# Shaping a nanobody against a DUF2442 domain

Target, a DUF2442 domain-containing protein: MDRAPILVHRISPTGGRRVVIRIGGVDTVLGVAYSDRDLIEFLRRIDLPDPDDMVLGDSAAIAWQGGRPHAYEDSEEPPP

Starting nanobody: EVQLVESGGGLVQAGGSLRLSCVASGITLGNGLNAWYRQPPGNERDWVATIFGSLPLYADSVKGRFTVSRDNAKNTLYLQMNSLEPEDTATYYCWDFDNEIWGQGTLVTVSS

Modelled complex:
């Protein structure tokens, strides 16, 4: 029933995207990611399995809430 | 054949402690998302605690009193409940996100 537990918010006006774990209606902010590398590091710090593969392989556990996946600025090209 | 089985519930006096266990079979919990929920008598099922990877998260009502953990060697999720209050009386359920399955529940009754 519930959606992906890892939410990557829309790109903020100052750039970057807030990364949130939402469970049971409770949000836990992991940080602001300015790149896929930052996002991967947030997930690695909580010991998720294969965080590189989750992010780069577009795991269903991650929901990108606005902007294109892997973009961290409105004019940014997707990372390679 | 996939199932979660809770145990460790029972009757305890206020201020007491219990440790709940949830043994998984047919799946491996690993570093996935697992949670404890509880349903007080006559009420809706409420979230209690989650472990996601190594990140524990708690409902405000149990913070500082409950600790969620997981033992991968035993494929078991735990909930250590300390400083129990009568308001903690409920049937406690284990949940696995990846497989979307619930356990059958274990009843905890906290008497004053």
């Amino acid at each position: 029933m519930d959606r992906a537990p890892i939410l990557v918010h829309r790109i903020s006006p100052t750039g970057g995207r807030r990364v949130v774990i939402r469970i049971g209606g409770v949000d836990t902010v992991l940080g602001v990611a300015y790149s896929d590398r930052d996002l991967i590091e947030f997930l690695r710090r909580i010991d998720l399995p294969d965080p590189d593969d989750m992010v780069l392989g577009d795991s269903a556990a991650i929901a990108w809430q606005g902007g294109r996946p892997h973009a961290y600025e409105d004019s940014e090209e997707p990372p390679p | 054949e996939v199932q979660l089985v809770e145990s460790g519930g029972g009757l305890v006096q206020a201020g007491g402690s219990l440790r709940l266990s949830c043994v998984a079979s047919g799946i491996t919990l690993g570093n996935g998302l697992n949670a404890w929920y509880r349903q007080p008598p006559g009420n809706e099922r409420d979230w209690v605690a989650t472990i996601f990877g190594s990140l524990p998260l708690y409902a405000d009502s149990v913070k500082g009193r409950f600790t969620v953990s997981r033992d991968n060697a035993k494929n078991t999720l735990y909930l250590q409940m300390n400083s129990l209050e009568p308001e903690d009386t409920a049937t406690y359920y284990c949940w696995d996100f990846d497989n979307e399955i619930w356990g059958q529940g274990t009843l905890v009754t906290v008497s004053s």

The site is a hydrophobic patch formed by the target's Pro5, Ile6, Ile21, Ile23, Ile46 and Leu48, with Asp47 at its edge. The nanobody covers it mainly with CDR2, helped by CDR1 and the framework. All structures and effects on binding are a model's predictions, not measurements.

Numbering runs sequentially along each chain and follows no antibody scheme. Every mutation is in the nanobody, and each mutant is compared with the parent, the best design so far.

## CDR1 and the hydrophobic patch

Is Gly30→Tyr in CDR1 expected to improve, impair or maintain binding? It likely improves it greatly. Glycine makes no steady contact, whereas the tyrosine rests against the target's Pro49. Aromatic rings pair well with proline, which probably explains the gain. This mutant becomes the parent.

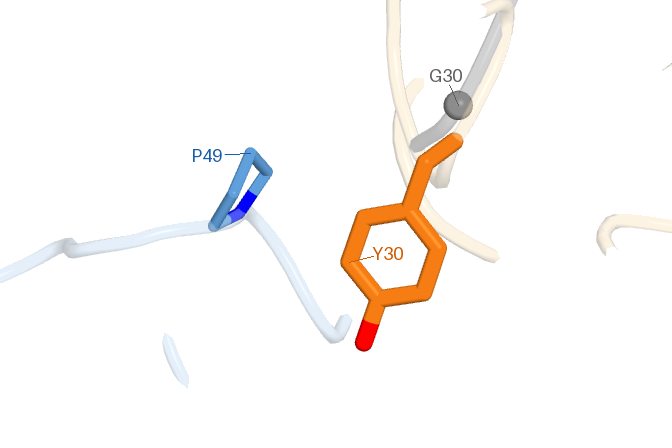
Gly30→Tyr beside Pro49, with the old side chain in gray, the new one in orange and target residues in blue. Only one of the repeated predictions is pictured each time, with dashes for its possible hydrogen bonds; the text counts only contacts that most of the models share.

Is Phe52→Trp in CDR2 tolerated without loss of predicted affinity? No, affinity falls. Phenylalanine sits among the target's Pro5, Ile6, Ile21, Ile23 and Leu48. Tryptophan gives up Ile23 and reaches the target's Met54, suggesting that the larger ring fits the patch less neatly.

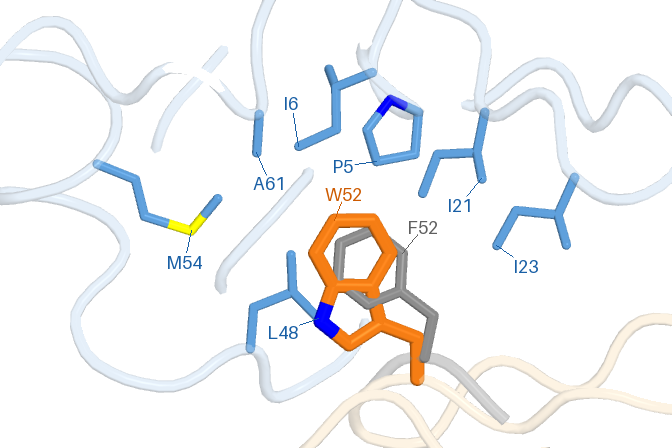
Phe52→Trp with the target's Pro5, Ile6, Ile21, Ile23, Leu48 and Met54.

Should Leu55→Phe, also in CDR2, bind worse than the parent? Yes, far worse by prediction. Leucine nestles against the target's Ile21, Thr28 and Ile46, but the mutant cannot be placed on the target reliably. A rigid ring may be too bulky here.

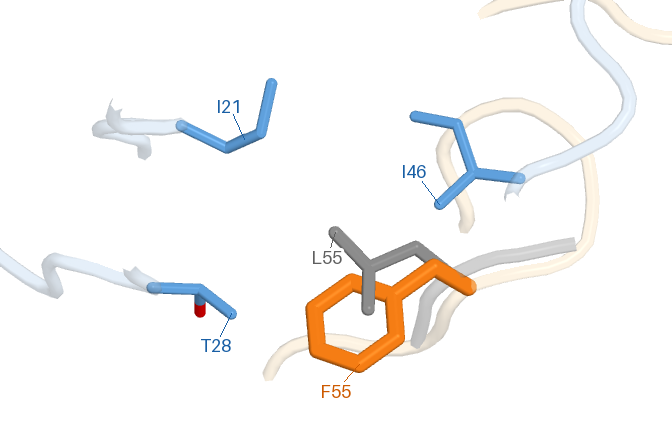
Leu55→Phe laid onto the parent's pose, by the target's Ile21, Thr28 and Ile46.

How does Leu33→Asp in CDR1 affect the computed favourability of binding? It goes down sharply. Leucine lies against the target's Pro5, and with aspartate no dependable complex emerges. Burying a carboxylate against a nonpolar surface is probably too costly.

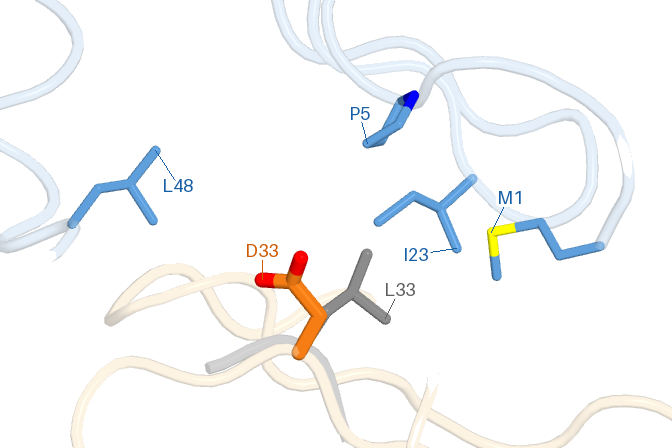
Leu33→Asp laid onto the parent's pose, near the target's Met1, Pro5, Ile23 and Leu48.

## Along CDR2

Does Leu55→Asn weaken predicted binding? Yes, severely. Leucine's fit against the target's Ile21, Thr28 and Ile46 gives way to an uncertain binding mode. Asparagine has a similar outline, but its polar amide presumably suits the isoleucines poorly.

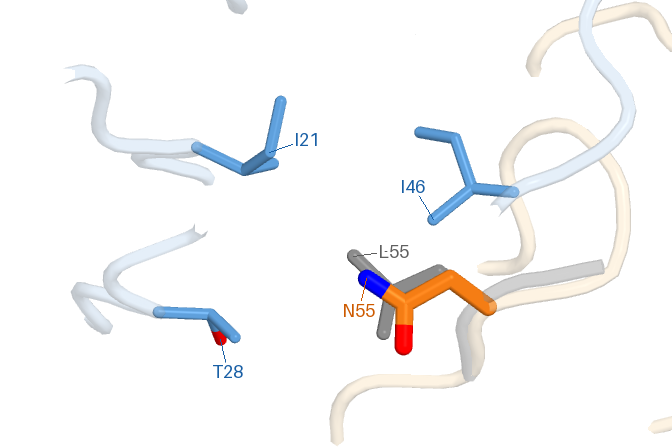
Leu55→Asn laid onto the parent's pose, by the target's Ile21, Thr28 and Ile46.

What is the net effect of Thr50→Asp? A large predicted loss in binding. Threonine touches the target's Ile23, while the mutant finds no convincing position. A charge beside that hydrocarbon side chain is a plausible cause.

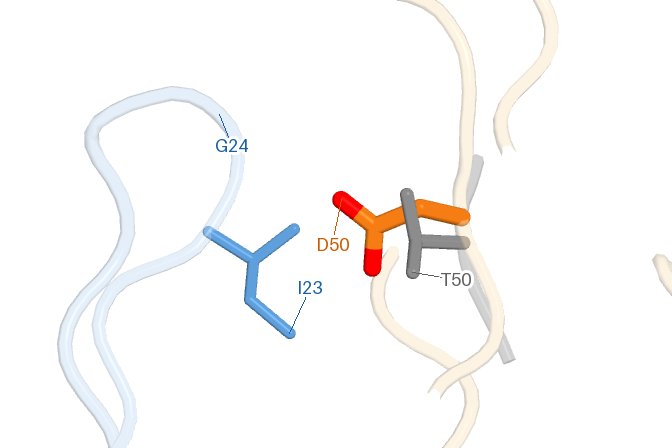
Thr50→Asp near the target's Ile23 and Gly24.

Would Pro56→Ile improve, impair or maintain binding? It likely impairs it. Neither residue steadily touches the target, yet the nanobody's Ser54 loses its hydrogen bond to Asp47, and its Leu55 leaves Thr28 and Ile46. A new contact from CDR3's Phe97 to the target's Ala61 does not compensate. Proline may hold the loop in shape for its neighbours.

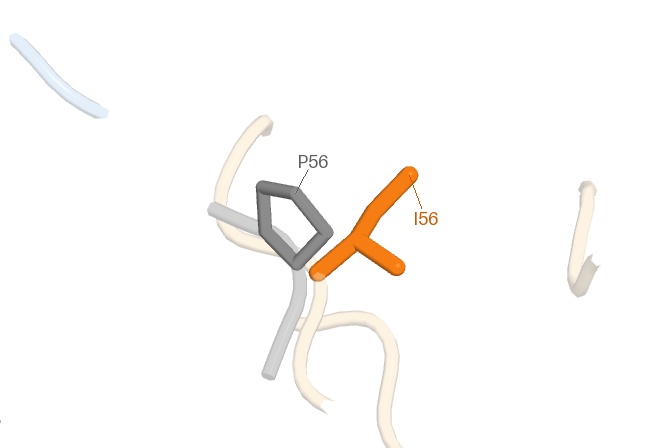
Pro56→Ile, with no target residue close enough to be drawn.

Is Leu55→Gln tolerated without loss of affinity? No, much of the predicted affinity is lost. The model cannot settle on a complex to replace the one in which leucine meets the target's Ile21, Thr28 and Ile46. A longer amide seems no more welcome than asparagine.

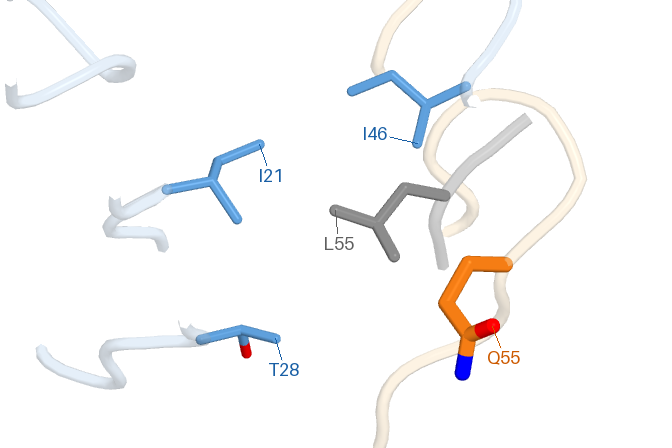
Leu55→Gln with the target's Ile21, Thr28 and Ile46.

Should Ser54→Asn bind worse than the parent? Yes, it is predicted to. Both residues make a backbone-to-backbone hydrogen bond with the target's Ile46, and both touch and hydrogen-bond to Asp47. Serine's hydroxyl also bonds to the Ile46 backbone, whereas the asparagine side chain only leans on that residue. The short hydroxyl apparently has the better reach.

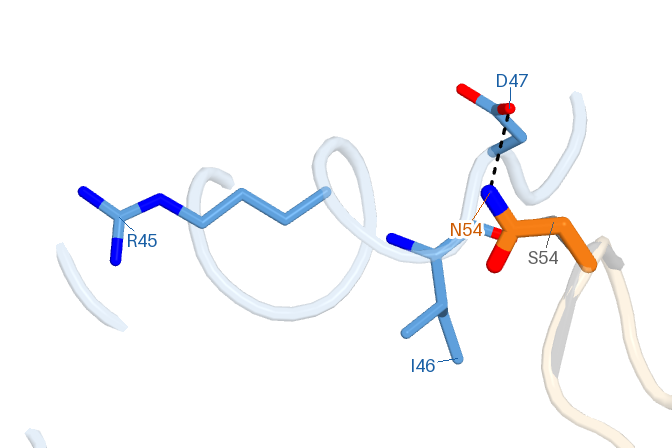
Ser54→Asn beside the target's Arg45, Ile46 and Asp47.

## CDR3 and the Asp47 edge

How does Phe97→Tyr in CDR3 affect the computed favourability of binding? It goes up. Phenylalanine touches the target's Met1, while tyrosine settles against Pro5. This may anchor CDR3 closer to the patch, though no hydrogen bond appears to explain the hydroxyl's role. The mutant becomes the parent, keeping Tyr30.

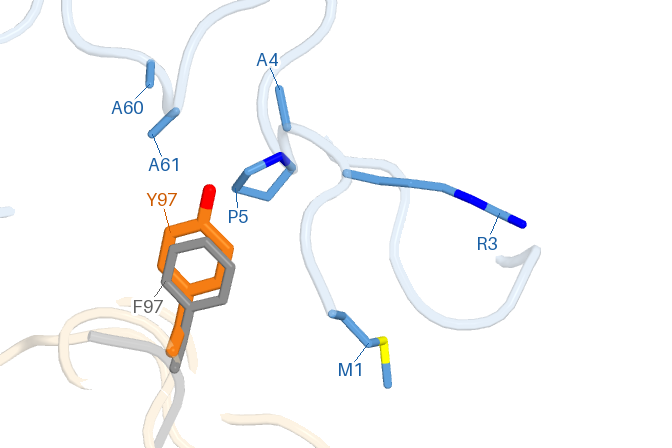
Phe97→Tyr near the target's Met1, Arg3, Ala4, Pro5, Ala60 and Ala61.

Does Asn31→Gln in CDR1 weaken predicted binding? Yes, it does. Asparagine touches the target's Asp47 and hydrogen-bonds to its backbone. Glutamine lies against Pro49 instead, and the nanobody's Leu55 slips off Thr28. The extra methylene probably carries the amide past its partner.

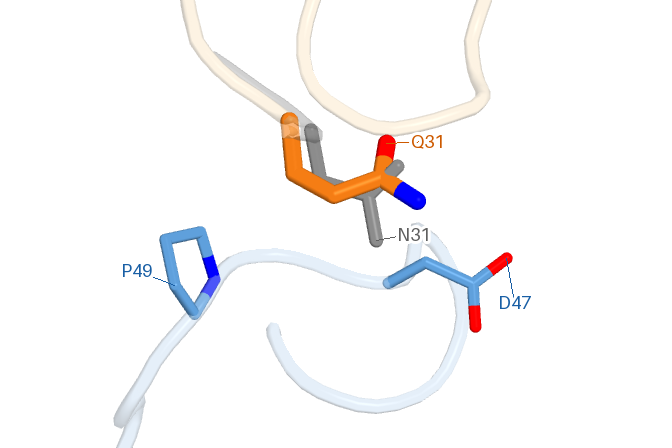
Asn31→Gln by the target's Asp47 and Pro49.

## Side chains facing Ile23, Pro49 and Ile21

What is the net effect of Thr50→Val in CDR2? A large predicted loss. Valine touches the target's Ile23 just as threonine does, although the nanobody's Leu55 loses Thr28. These contacts hardly explain so large a drop. With aspartate also disfavoured, threonine's neutral hydroxyl may help organise the nanobody itself.

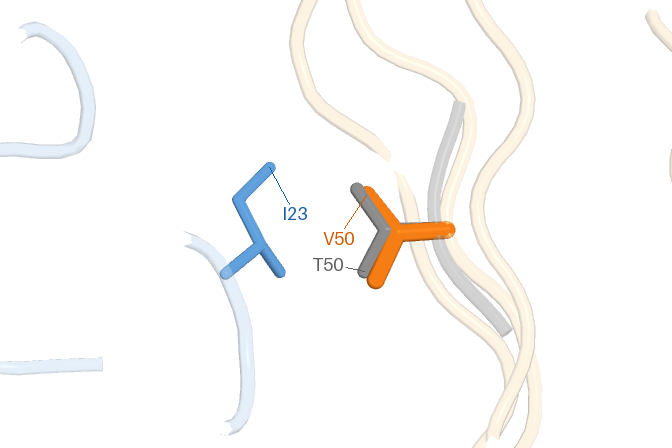
Thr50→Val against the target's Ile23.

Would Tyr30→Ile improve, impair or maintain binding? It likely impairs it greatly. Tyrosine's contact with the target's Pro49 disappears, and isoleucine finds no steady replacement. The nanobody's Asn31 also loses its bond to the Asp47 backbone, and its Leu33 parts from Ile23. The ring may therefore steady much of CDR1.

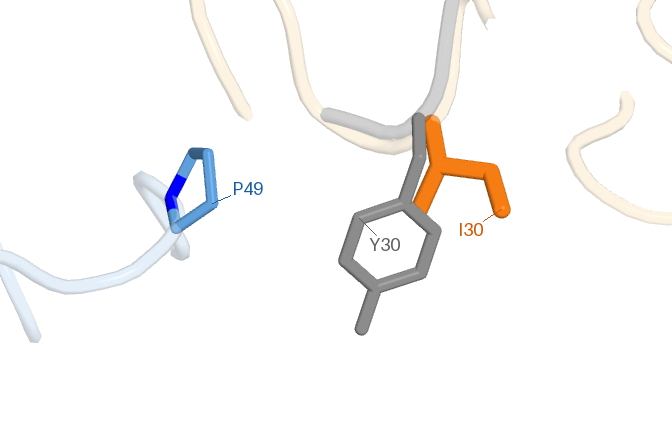
Tyr30→Ile near the target's Pro49.

Is Leu55→Val tolerated without loss of affinity? No, predicted affinity falls steeply. Valine still meets the target's Ile21, Thr28 and Ile46, and the nanobody's Leu57 even gains Ile21, so the contacts alone do not explain it. The shorter side chain may fill the space less completely. Together, the mutants here suggest that both leucine's shape and its hydrophobicity matter.

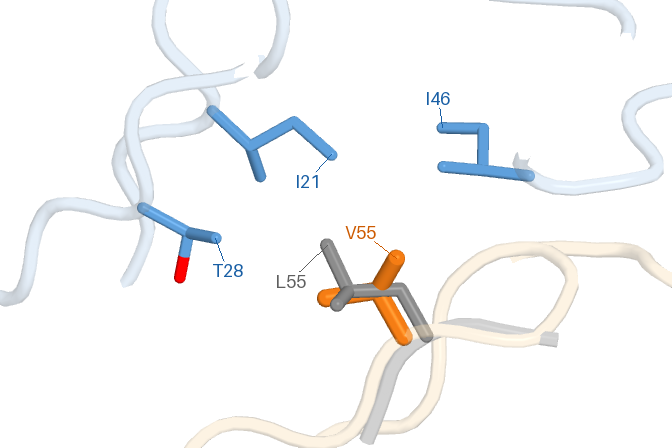
Leu55→Val with the target's Ile21, Thr28 and Ile46.

Should Tyr30→Phe bind worse than the parent? No, it is predicted to bind about the same. Phenylalanine only grazes the target's Pro49, where tyrosine rests firmly. Set beside glycine and isoleucine, this suggests that the ring matters more than the hydroxyl. The parent keeps Tyr30.

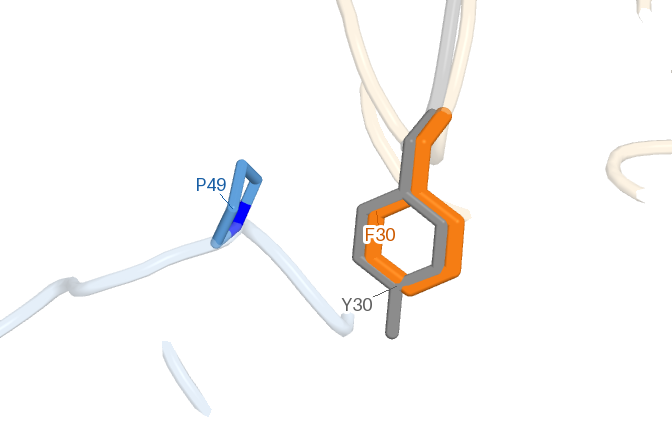
Tyr30→Phe near the target's Pro49.

## CDR3 and CDR2

How does Glu100→Arg in CDR3 affect the computed favourability of binding? It goes up. Neither side chain makes steady contact, so no direct interaction accounts for the gain. The target is acidic overall and its Asp2 lies nearby, so reversing the charge may help at a distance. This mutant becomes the parent, keeping Tyr30 and Tyr97.

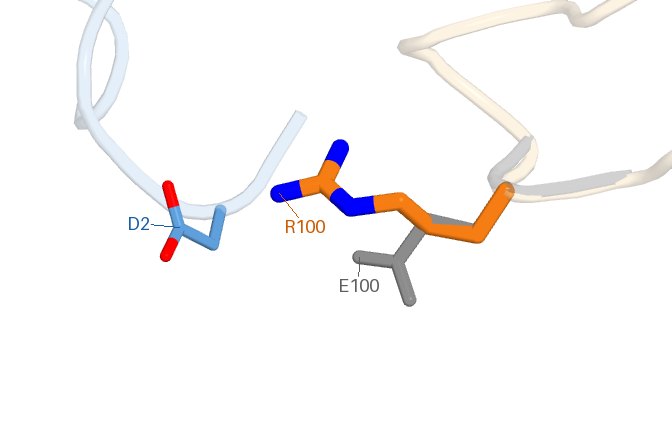
Glu100→Arg near the target's Asp2.

Does Phe52→Met weaken predicted binding? Yes, greatly. Methionine keeps the target's Ile21 and Leu48 but lets go of Pro5 and Ile6. Elsewhere, the nanobody's Tyr30 loses Pro49, its Leu33 loses Ile23, and its Leu55 loses Ile21. Given the tryptophan result too, a ring of phenylalanine's size seems to seat the whole interface best.

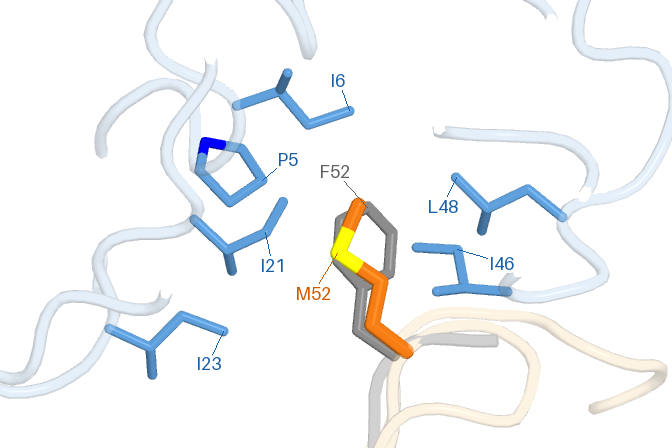
Phe52→Met among the target's Pro5, Ile6, Ile21, Ile23, Ile46 and Leu48.

What is the net effect of Gly53→Leu in CDR2? A large predicted loss. Glycine just brushes the target's Ile46, Asp47 and Leu48, and the leucine mutant has no trustworthy placement. There may be no room for its side chain, or the turn may need glycine's flexible backbone.

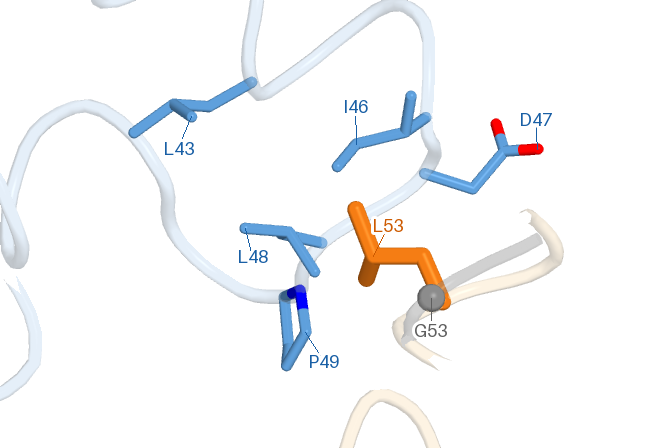
Gly53→Leu laid onto the parent's pose, near the target's Leu43, Ile46, Asp47, Leu48 and Pro49.

## What the target wants

The best design carries Gly30→Tyr + Phe97→Tyr + Glu100→Arg. It is predicted to bind far better than the starting nanobody, with a confidently modelled interface.

Final nanobody: EVQLVESGGGLVQAGGSLRLSCVASGITLYNGLNAWYRQPPGNERDWVATIFGSLPLYADSVKGRFTVSRDNAKNTLYLQMNSLEPEDTATYYCWDYDNRIWGQGTLVTVSS

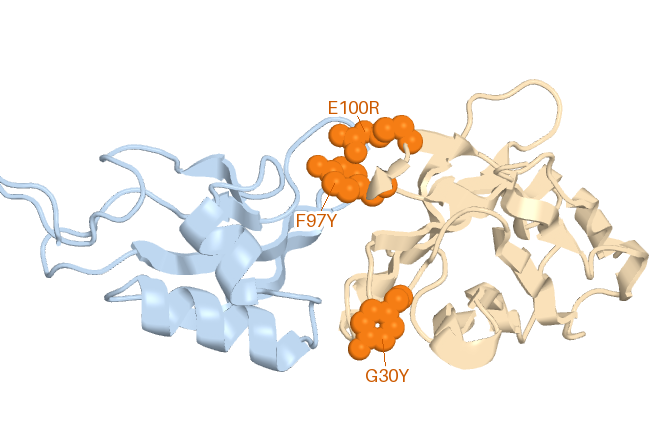
The final complex, with the target in pale blue, the nanobody in pale orange and the side chains that differ from the start as orange spheres.

The predictions favour a closely fitted hydrophobic centre. The nanobody's Phe52 covers the target's Pro5, Ile6, Ile21 and Leu48, and its Leu55 fits against Ile21, Thr28 and Ile46. Its Leu33, Trp47, Thr50 and Leu57 gather around the target's Ile23.

At the edge, they favour short polar side chains, with the nanobody's Asn31 and Ser54 hydrogen-bonding to the target's Ile46–Asp47 stretch. Gly53 and Pro56 are best kept, probably for the shape of CDR2.

The predicted gains lie around the rim of the nanobody's binding surface: an aromatic ring at position 30 facing the target's Pro49, tyrosine at 97 over its Met1 and Pro5, and arginine in place of glutamate at 100.

The predictions argue against aspartate at nanobody positions 33 and 50, amides at 55, longer side chains at 31 and 54, and bulk at 53. Even hydrophobic replacements at 50, 52 and 55 are disfavoured, so shape appears to count as much as hydrophobicity.